# Side-chain replacements in a minibinder directed at a VOC family protein

The target was a VOC family protein from Actinomycetes.

Target sequence, possibly one domain of the protein: MTTGNPHSQSVIPRVFVREPAGFVTFLRDIFGAQGEFHDGRPADVVIGDSVIMVSGIEERGEFPAFLYIYVENADAAFHRALDAGAESLEEPADMFYGDRRAMIRDPFGNILQIAHRVV

Starting minibinder sequence: MKKVKLSIEQEGDYLEVSVKNENGKYVFAQFIKIEADDDHAIIALADMVVSAALLNGRLDIENSENLTKDELILRVFELIKDELEEVRASQ

Every structure and every verdict on binding reported here came from computation, and none from experiment.

1. The first design carried M48I in helix 1 of the binder, where the methionine lay against target F66, L67 and Y68. It was inferior by the score, and the starting sequence remained the working design. Of those target residues, isoleucine reached only Y68, probably because a short, branched side chain cannot stretch along this surface as methionine can.

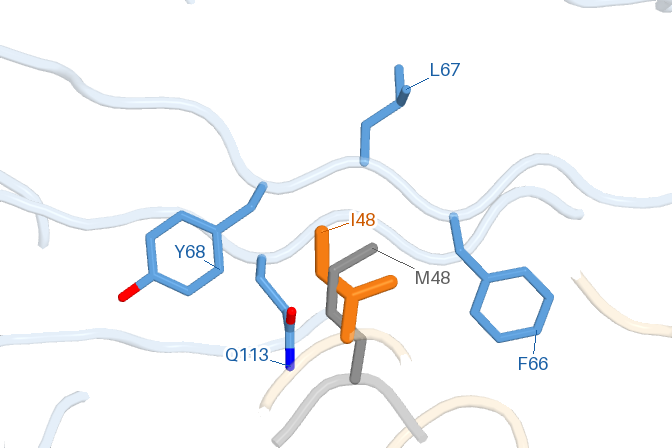
M48I beside target F66, L67, Y68 and Q113, with the old side chain in gray, the new one in orange and target residues in blue. These views use one predicted model apiece and draw its polar contacts as dashes; the text goes by what most predictions agree on, which may be fewer bonds.

2. The replacement D70L removed an aspartate in binder helix 2 that rested against target F96. By the score this design was far inferior, and it was dropped. It could not be placed reliably on the target. The position may prefer a polar side chain despite its aromatic neighbor, although the original contact did not explain so large a loss.

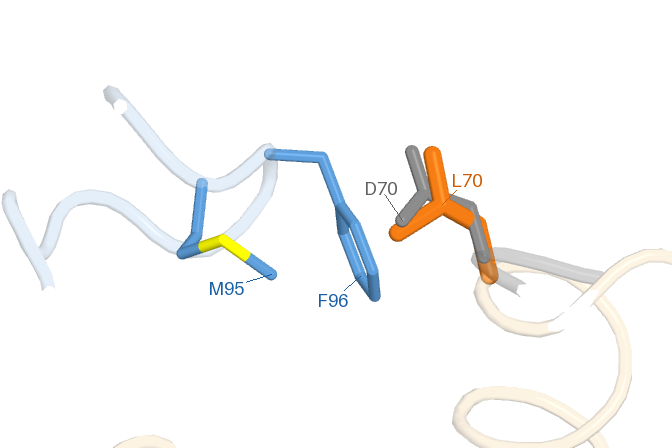
The site of D70L, with target M95 and F96.

3. This design combined F28V, H40N, D47V and S51I. Binder F28 had touched target F66, while binder S51 had met target F66 and M103 and hydrogen-bonded to Q113. Binder H40 had hydrogen-bonded to target Y70, D99 and the Y97 backbone, and binder D47 had a hydrogen bond to target Y97 and a salt bridge to R101. The combination proved far inferior by the score and was discarded. No dependable binding mode emerged, plausibly because so many polar partners were changed at once.

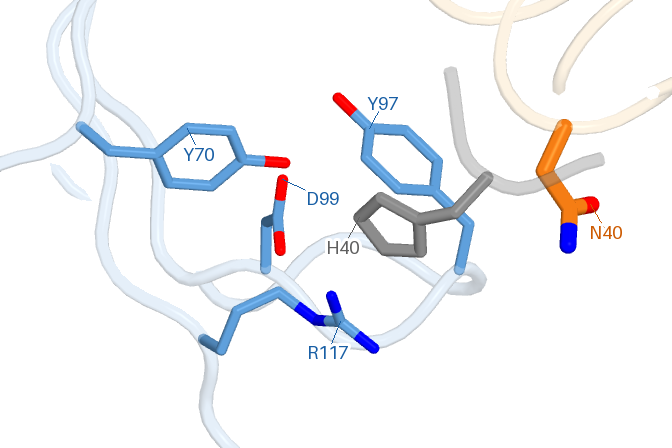
H40N, overlaid on the earlier design's pose, among target Y70, Y97, D99 and R117.

4. Y26D, F28A, D47Q and M48S were made together. Binder Y26 and F28 had leaned on target F63 and F66 respectively, binder D47 had engaged target Y97 and R101, and binder M48 had covered target F66 through Y68. The result was far inferior to the working design by the score. Its position on the target was uncertain. Lost hydrophobic bulk and the lost charge could both have contributed.

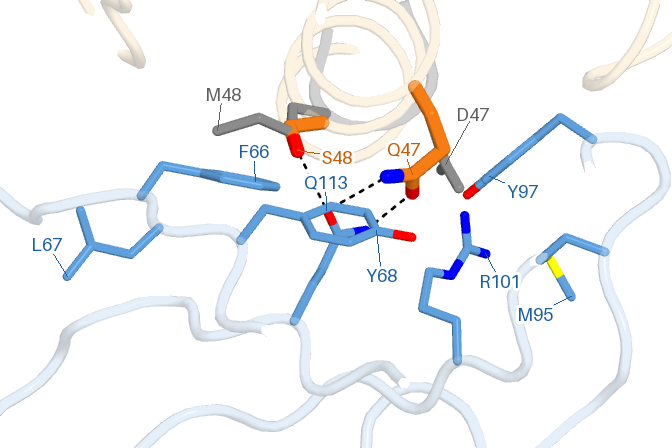
D47Q and M48S near target F66, Y68, Y97 and R101.

5. Y26V and D47S replaced the binder's loop tyrosine beside target F63 and its aspartate bonded to target Y97 and R101. The score placed the pair as far inferior, and neither was kept. The complex could not be modelled with confidence. Serine is short and uncharged, so it presumably could not stand in for the aspartate, though the missing aromatic ring may also have mattered.

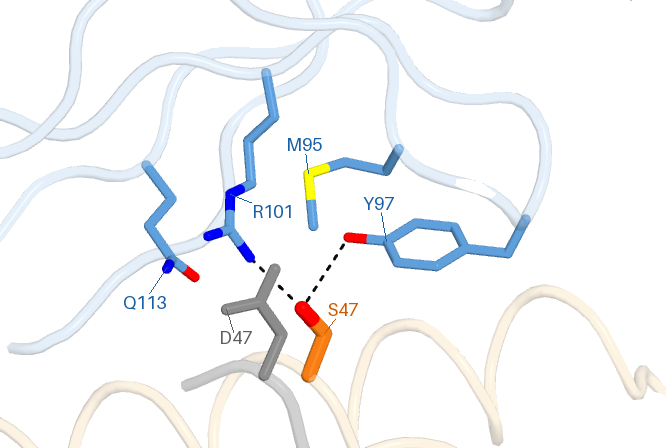
D47S with target M95, Y97, R101 and Q113.

6. A29V enlarged a residue in binder strand 3 that only grazed target F63. The design was about level by the score, so the working design retained alanine. Valine made fuller contact with target F63, but that alone apparently added little.

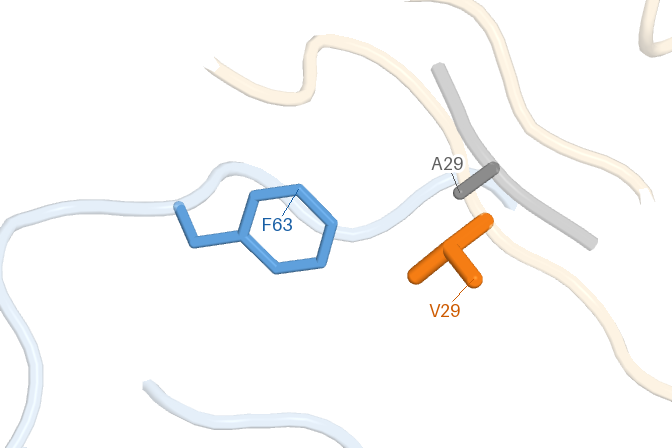
A29V next to target F63.

7. D47A, made alone, removed the binder carboxylate that hydrogen-bonded to target Y97 and paired with target R101. This design was far inferior by the score and was set aside. No trustworthy placement was found. The aspartate therefore appeared to be a polar anchor, whose loss might have sufficed to explain designs 3, 4 and 5.

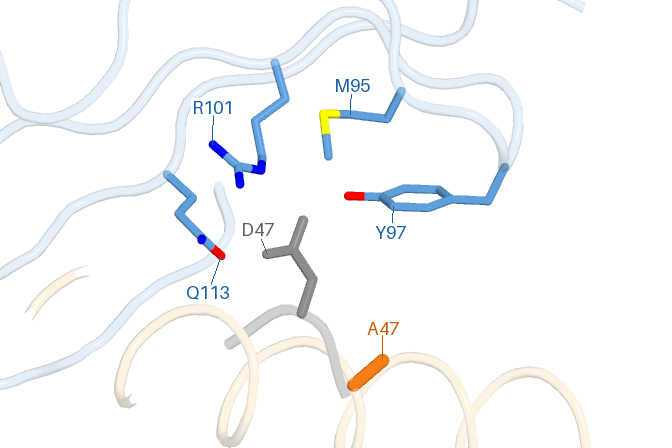
D47A, overlaid on the earlier design's pose, with target M95, Y97, R101 and Q113.

8. I32L changed a binder strand 3 residue with no persistent target contact, and A44V changed a helix 1 residue that touched target Y68. Superior by the score, this became the working design. Binder L32 still had no stable partner, whereas V44 met both Y68 and Y97 of the target. Better filling of the space between the tyrosines was the likely reason, although neither replacement was tested alone.

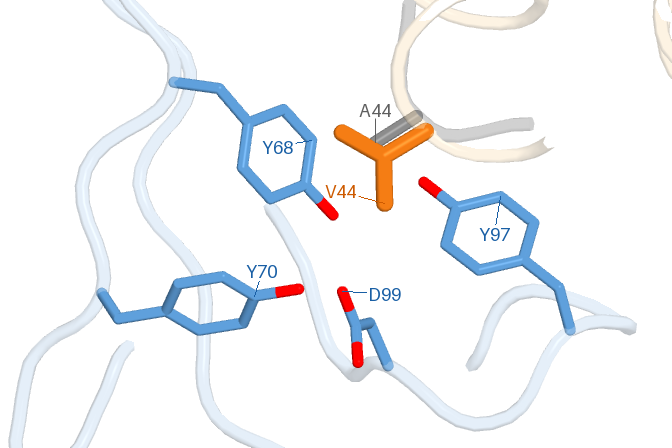
A44V among target Y68, Y70, Y97 and D99.

9. The next design carried L32V, E35D, V44A and M48Q. Binder L32 and E35 had no lasting contacts, V44 lay against target Y68 and Y97, and binder M48 spanned target F66 through Y68. It was inferior by the score and was not adopted. Alanine gave up target Y97, while glutamine lost target L67 but hydrogen-bonded to the F66 backbone. Binder D47 and L55 also gained contacts, yet these apparently did not repay the reduced hydrophobic packing of helix 1.

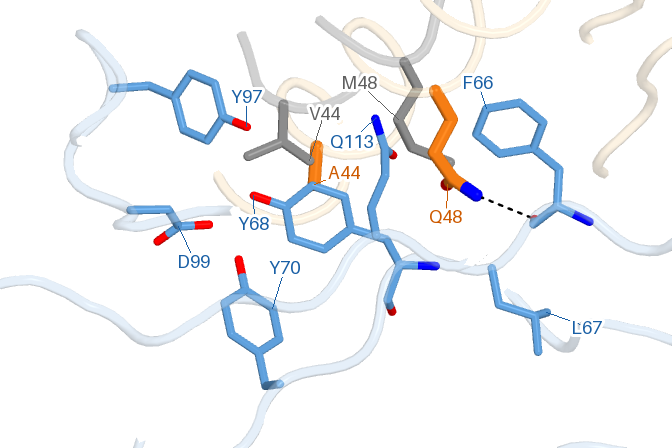
M48Q and V44A with target F66, L67, Y68 and Y97.

10. D70S and L74F altered two residues of binder helix 2, both in contact with target F96. The score was essentially unchanged, and the working design stayed as it was. Both new side chains still met target F96. Set beside D70L, this suggested that binder position 70 could do without its charge if it stayed small and polar, at least in the company of L74F.

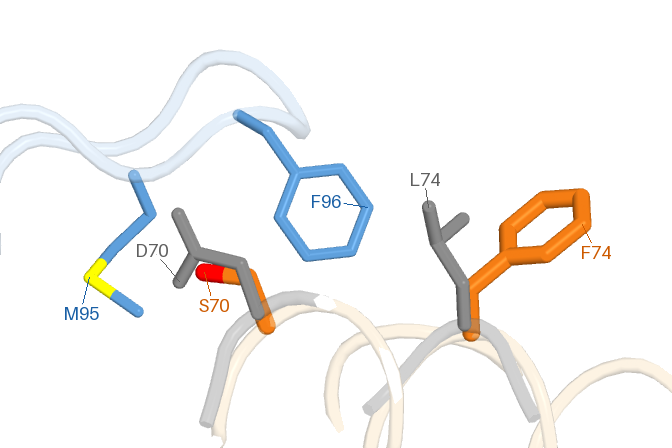
D70S and L74F beside target M95 and F96.

11. E16D shortened an acidic side chain in binder strand 2 that had no regular contact with the target. The design was superior by the score and was carried forward. Binder D16 formed a salt bridge with target R60, and binder K33 gained a hydrogen bond to the backbone of target Q9. Since the charge was the same, the benefit probably came from holding the carboxylate in a better position on a less flexible side chain.

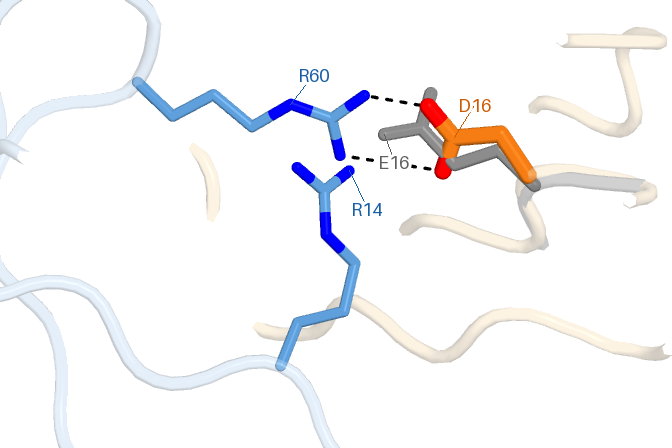
E16D with target R14 and R60, the old binder overlaid on the new pose.

12. A29Y, F31M, H40K and L74V were introduced together. Binder A29 and L74 had touched target F63 and F96 respectively. Binder F31 had shared a backbone hydrogen bond with target I12 and lain against R14, while binder H40 had hydrogen-bonded to target Y70 and D99. By the score the design was inferior, and it was rejected. Binder Y29 and V74 kept their partners, but M31 only brushed the target. Binder K40 formed a salt bridge with target D99, lost the bond to Y70 and sat near the positive R117. Weaker strand pairing and charge repulsion were both plausible causes.

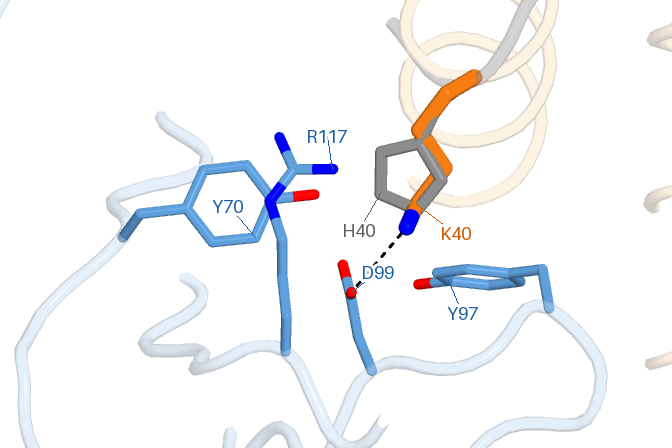
H40K among target Y70, Y97, D99 and R117.

13. This design comprised A29T, I34A, E83F and R88K. Of the old binder residues, only A29 had a consistent target contact, with F63. The outcome was inferior by the score, leaving the working design in place. Threonine still touched target F63 and the other positions stayed out of the interface, so the contacts did not explain the decline.

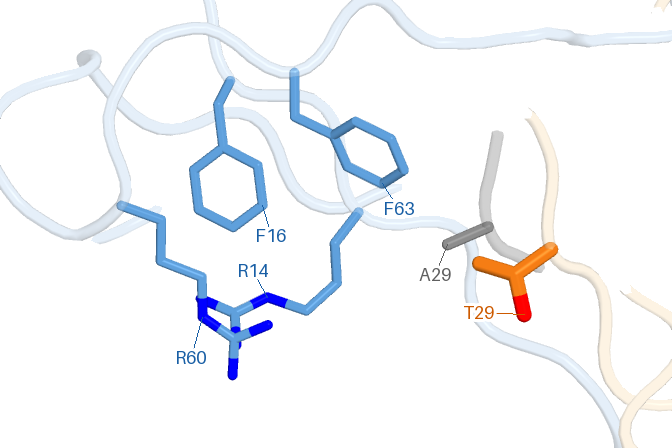
A29T with target R14, F16, R60 and F63.

14. H40R replaced the binder histidine bonded to target Y70 and D99, and K69Q replaced a helix 2 lysine that paired with target E90 while lying near R101. The pair was inferior by the score and was not retained. Binder R40 bonded to target D99 and the Y97 backbone, but lost Y70 and brought a positive charge beside R117. Binder Q69 scarcely reached target E90 or R101. Either the poorer fit at position 40 or the lost lysine salt bridge could have been responsible.

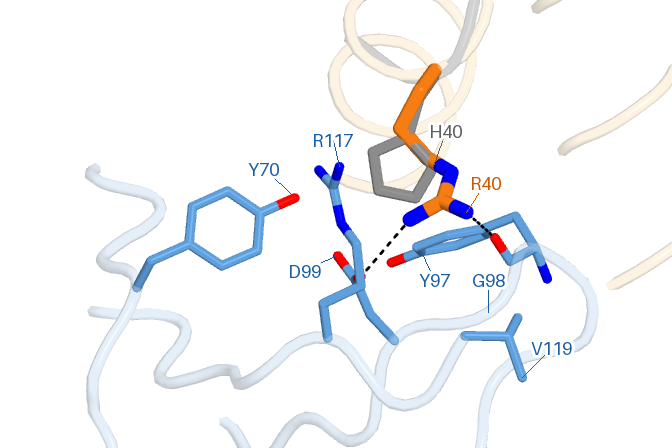
H40R near target Y70, Y97, D99 and R117.

15. F31Y added a hydroxyl to the binder phenylalanine that lay against target R14 and paired through its backbone with target I12. It proved inferior by the score, and the working design kept phenylalanine. The tyrosine lost both interactions and merely skimmed target V11, suggesting that in this sequence context it unsettled the pairing of the strands.

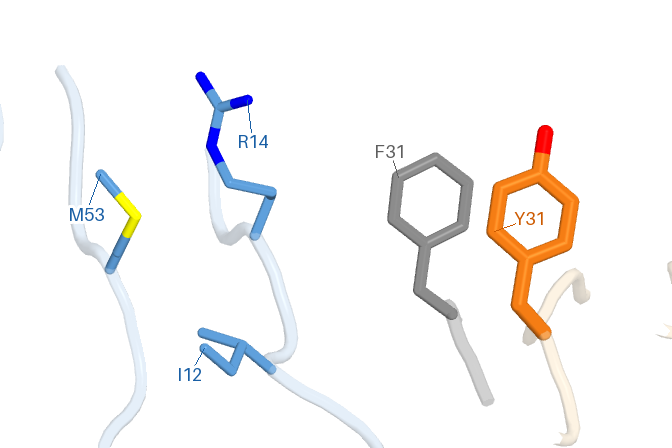
F31Y with target I12, R14 and M53.

16. Y26S, F31W, D70E and I73L came next. Binder Y26 had rested on target R60 and F63, binder F31 had engaged target I12 and R14, and binder D70 and I73 had touched target F96. The design was inferior by the score and went no further. Binder E70 and L73 still met target F96, but S26 and W31 had no stable contacts. Binder K33 also lost its hydrogen bonds to target Q9 and S10, and binder L55 parted from target M103. Loosening along strand 3 probably outweighed a bond gained between binder H40 and the target Y97 backbone.

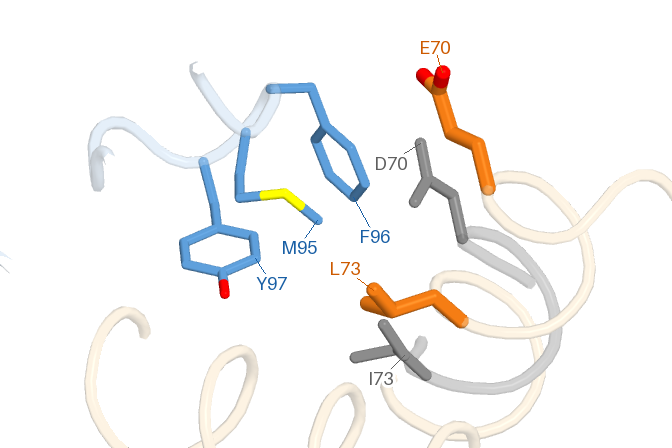
I73L and D70E beside target M95, F96 and Y97.

17. A29V, Q30H and F31Y changed consecutive residues of binder strand 3, and T68K changed a loop residue without a regular target contact. Binder A29 had touched target F63, binder Q30 had met target V11 and hydrogen-bonded to the F66 backbone, and binder F31 had engaged target I12 and R14. This combination was superior by the score and became the working design. V29 formed a backbone hydrogen bond with target R14 and nestled against R14, F16, R60 and F63. Binder H30 kept the glutamine's interactions and added packing against target P13 and F66. Binder Y31 kept the backbone bond to target I12, hydrogen-bonded to R14 and reached M53. Binder K68 found no partner, while M48 and L55 lost touch with target L67 and M103 respectively. Because A29V alone had been neutral and F31Y alone inferior, the strand residues may have acted cooperatively, though no single replacement could be credited.

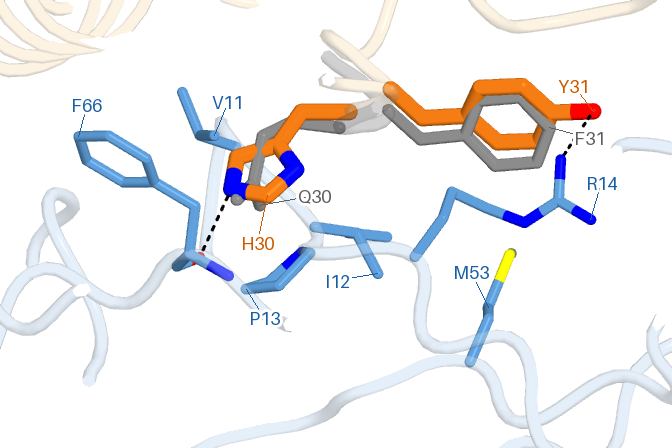
Q30H and F31Y with target V11, I12, P13, R14, M53 and F66.

18. D16N, H40K, A52S and I73V were combined. Binder D16 had paired with target R60, binder H40 had bonded to target Y70, Y97 and D99, and binder A52 and I73 had touched target F66 and F96 respectively. By the score the design was far inferior, and it was discarded. No reliable complex was predicted. Removing a salt bridge while placing lysine near target R117 was a plausible cause, but the effects could not be separated.

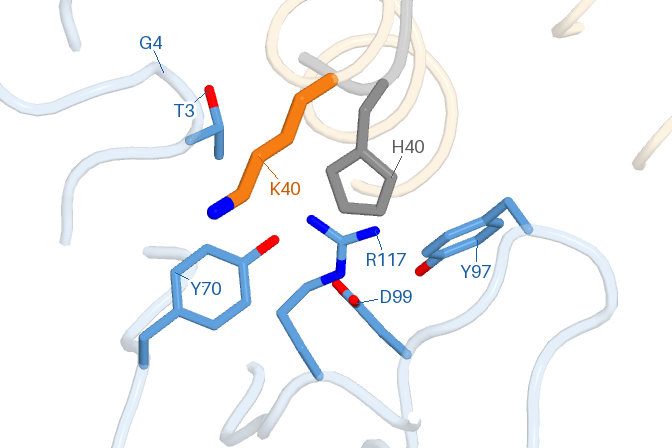
H40K, overlaid on the earlier design's pose, near target Y70, Y97, D99 and R117.

The best design overall was design 17, which carried E16D, A29V, Q30H, F31Y, I32L, A44V and T68K. It was far superior to the starting design by the score, and its interface was predicted with confidence.

Final sequence: MKKVKLSIEQEGDYLDVSVKNENGKYVFVHYLKIEADDDHAIIVLADMVVSAALLNGRLDIENSENLKKDELILRVFELIKDELEEVRASQ

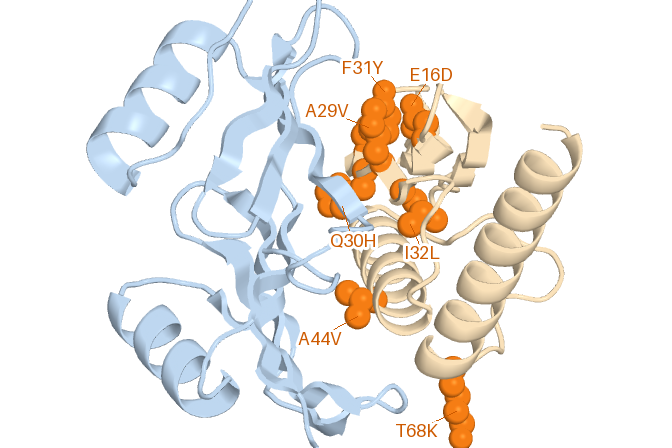
The whole final complex, with the target in pale blue, the binder in pale orange and side chains that differ from the start as orange spheres.

The predictions favored a binder whose helix 1 combined polar anchors with hydrophobic packing. The clearest requirement was aspartate at binder position 47, facing target Y97 and R101: every design without it was far inferior. Methionine at 48 suited target F66 and Y68 better than isoleucine did. Histidine at 40, bonded to target Y70 and D99, and valine at 44, against target Y68 and Y97, were also favored, although only combined replacements tested them. In helix 2, binder D70, I73 and L74 gathered around target F96, and a small polar residue appeared to suit position 70.

On the binder's sheet, the predictions favored aspartate at 16, opposite target R60, and a strand 3 that paired through its backbone with target S10, I12 and R14. Valine, histidine and tyrosine at binder positions 29 to 31 served best as a set, with the aromatic Y26 and F28 covering target F63 and F66. Predicted binding fell with leucine at 70, with tyrosine at 31 introduced alone, and in every design that put methionine or tryptophan at 31, removed the ring at 26, or placed lysine or arginine at 40 beside target R117.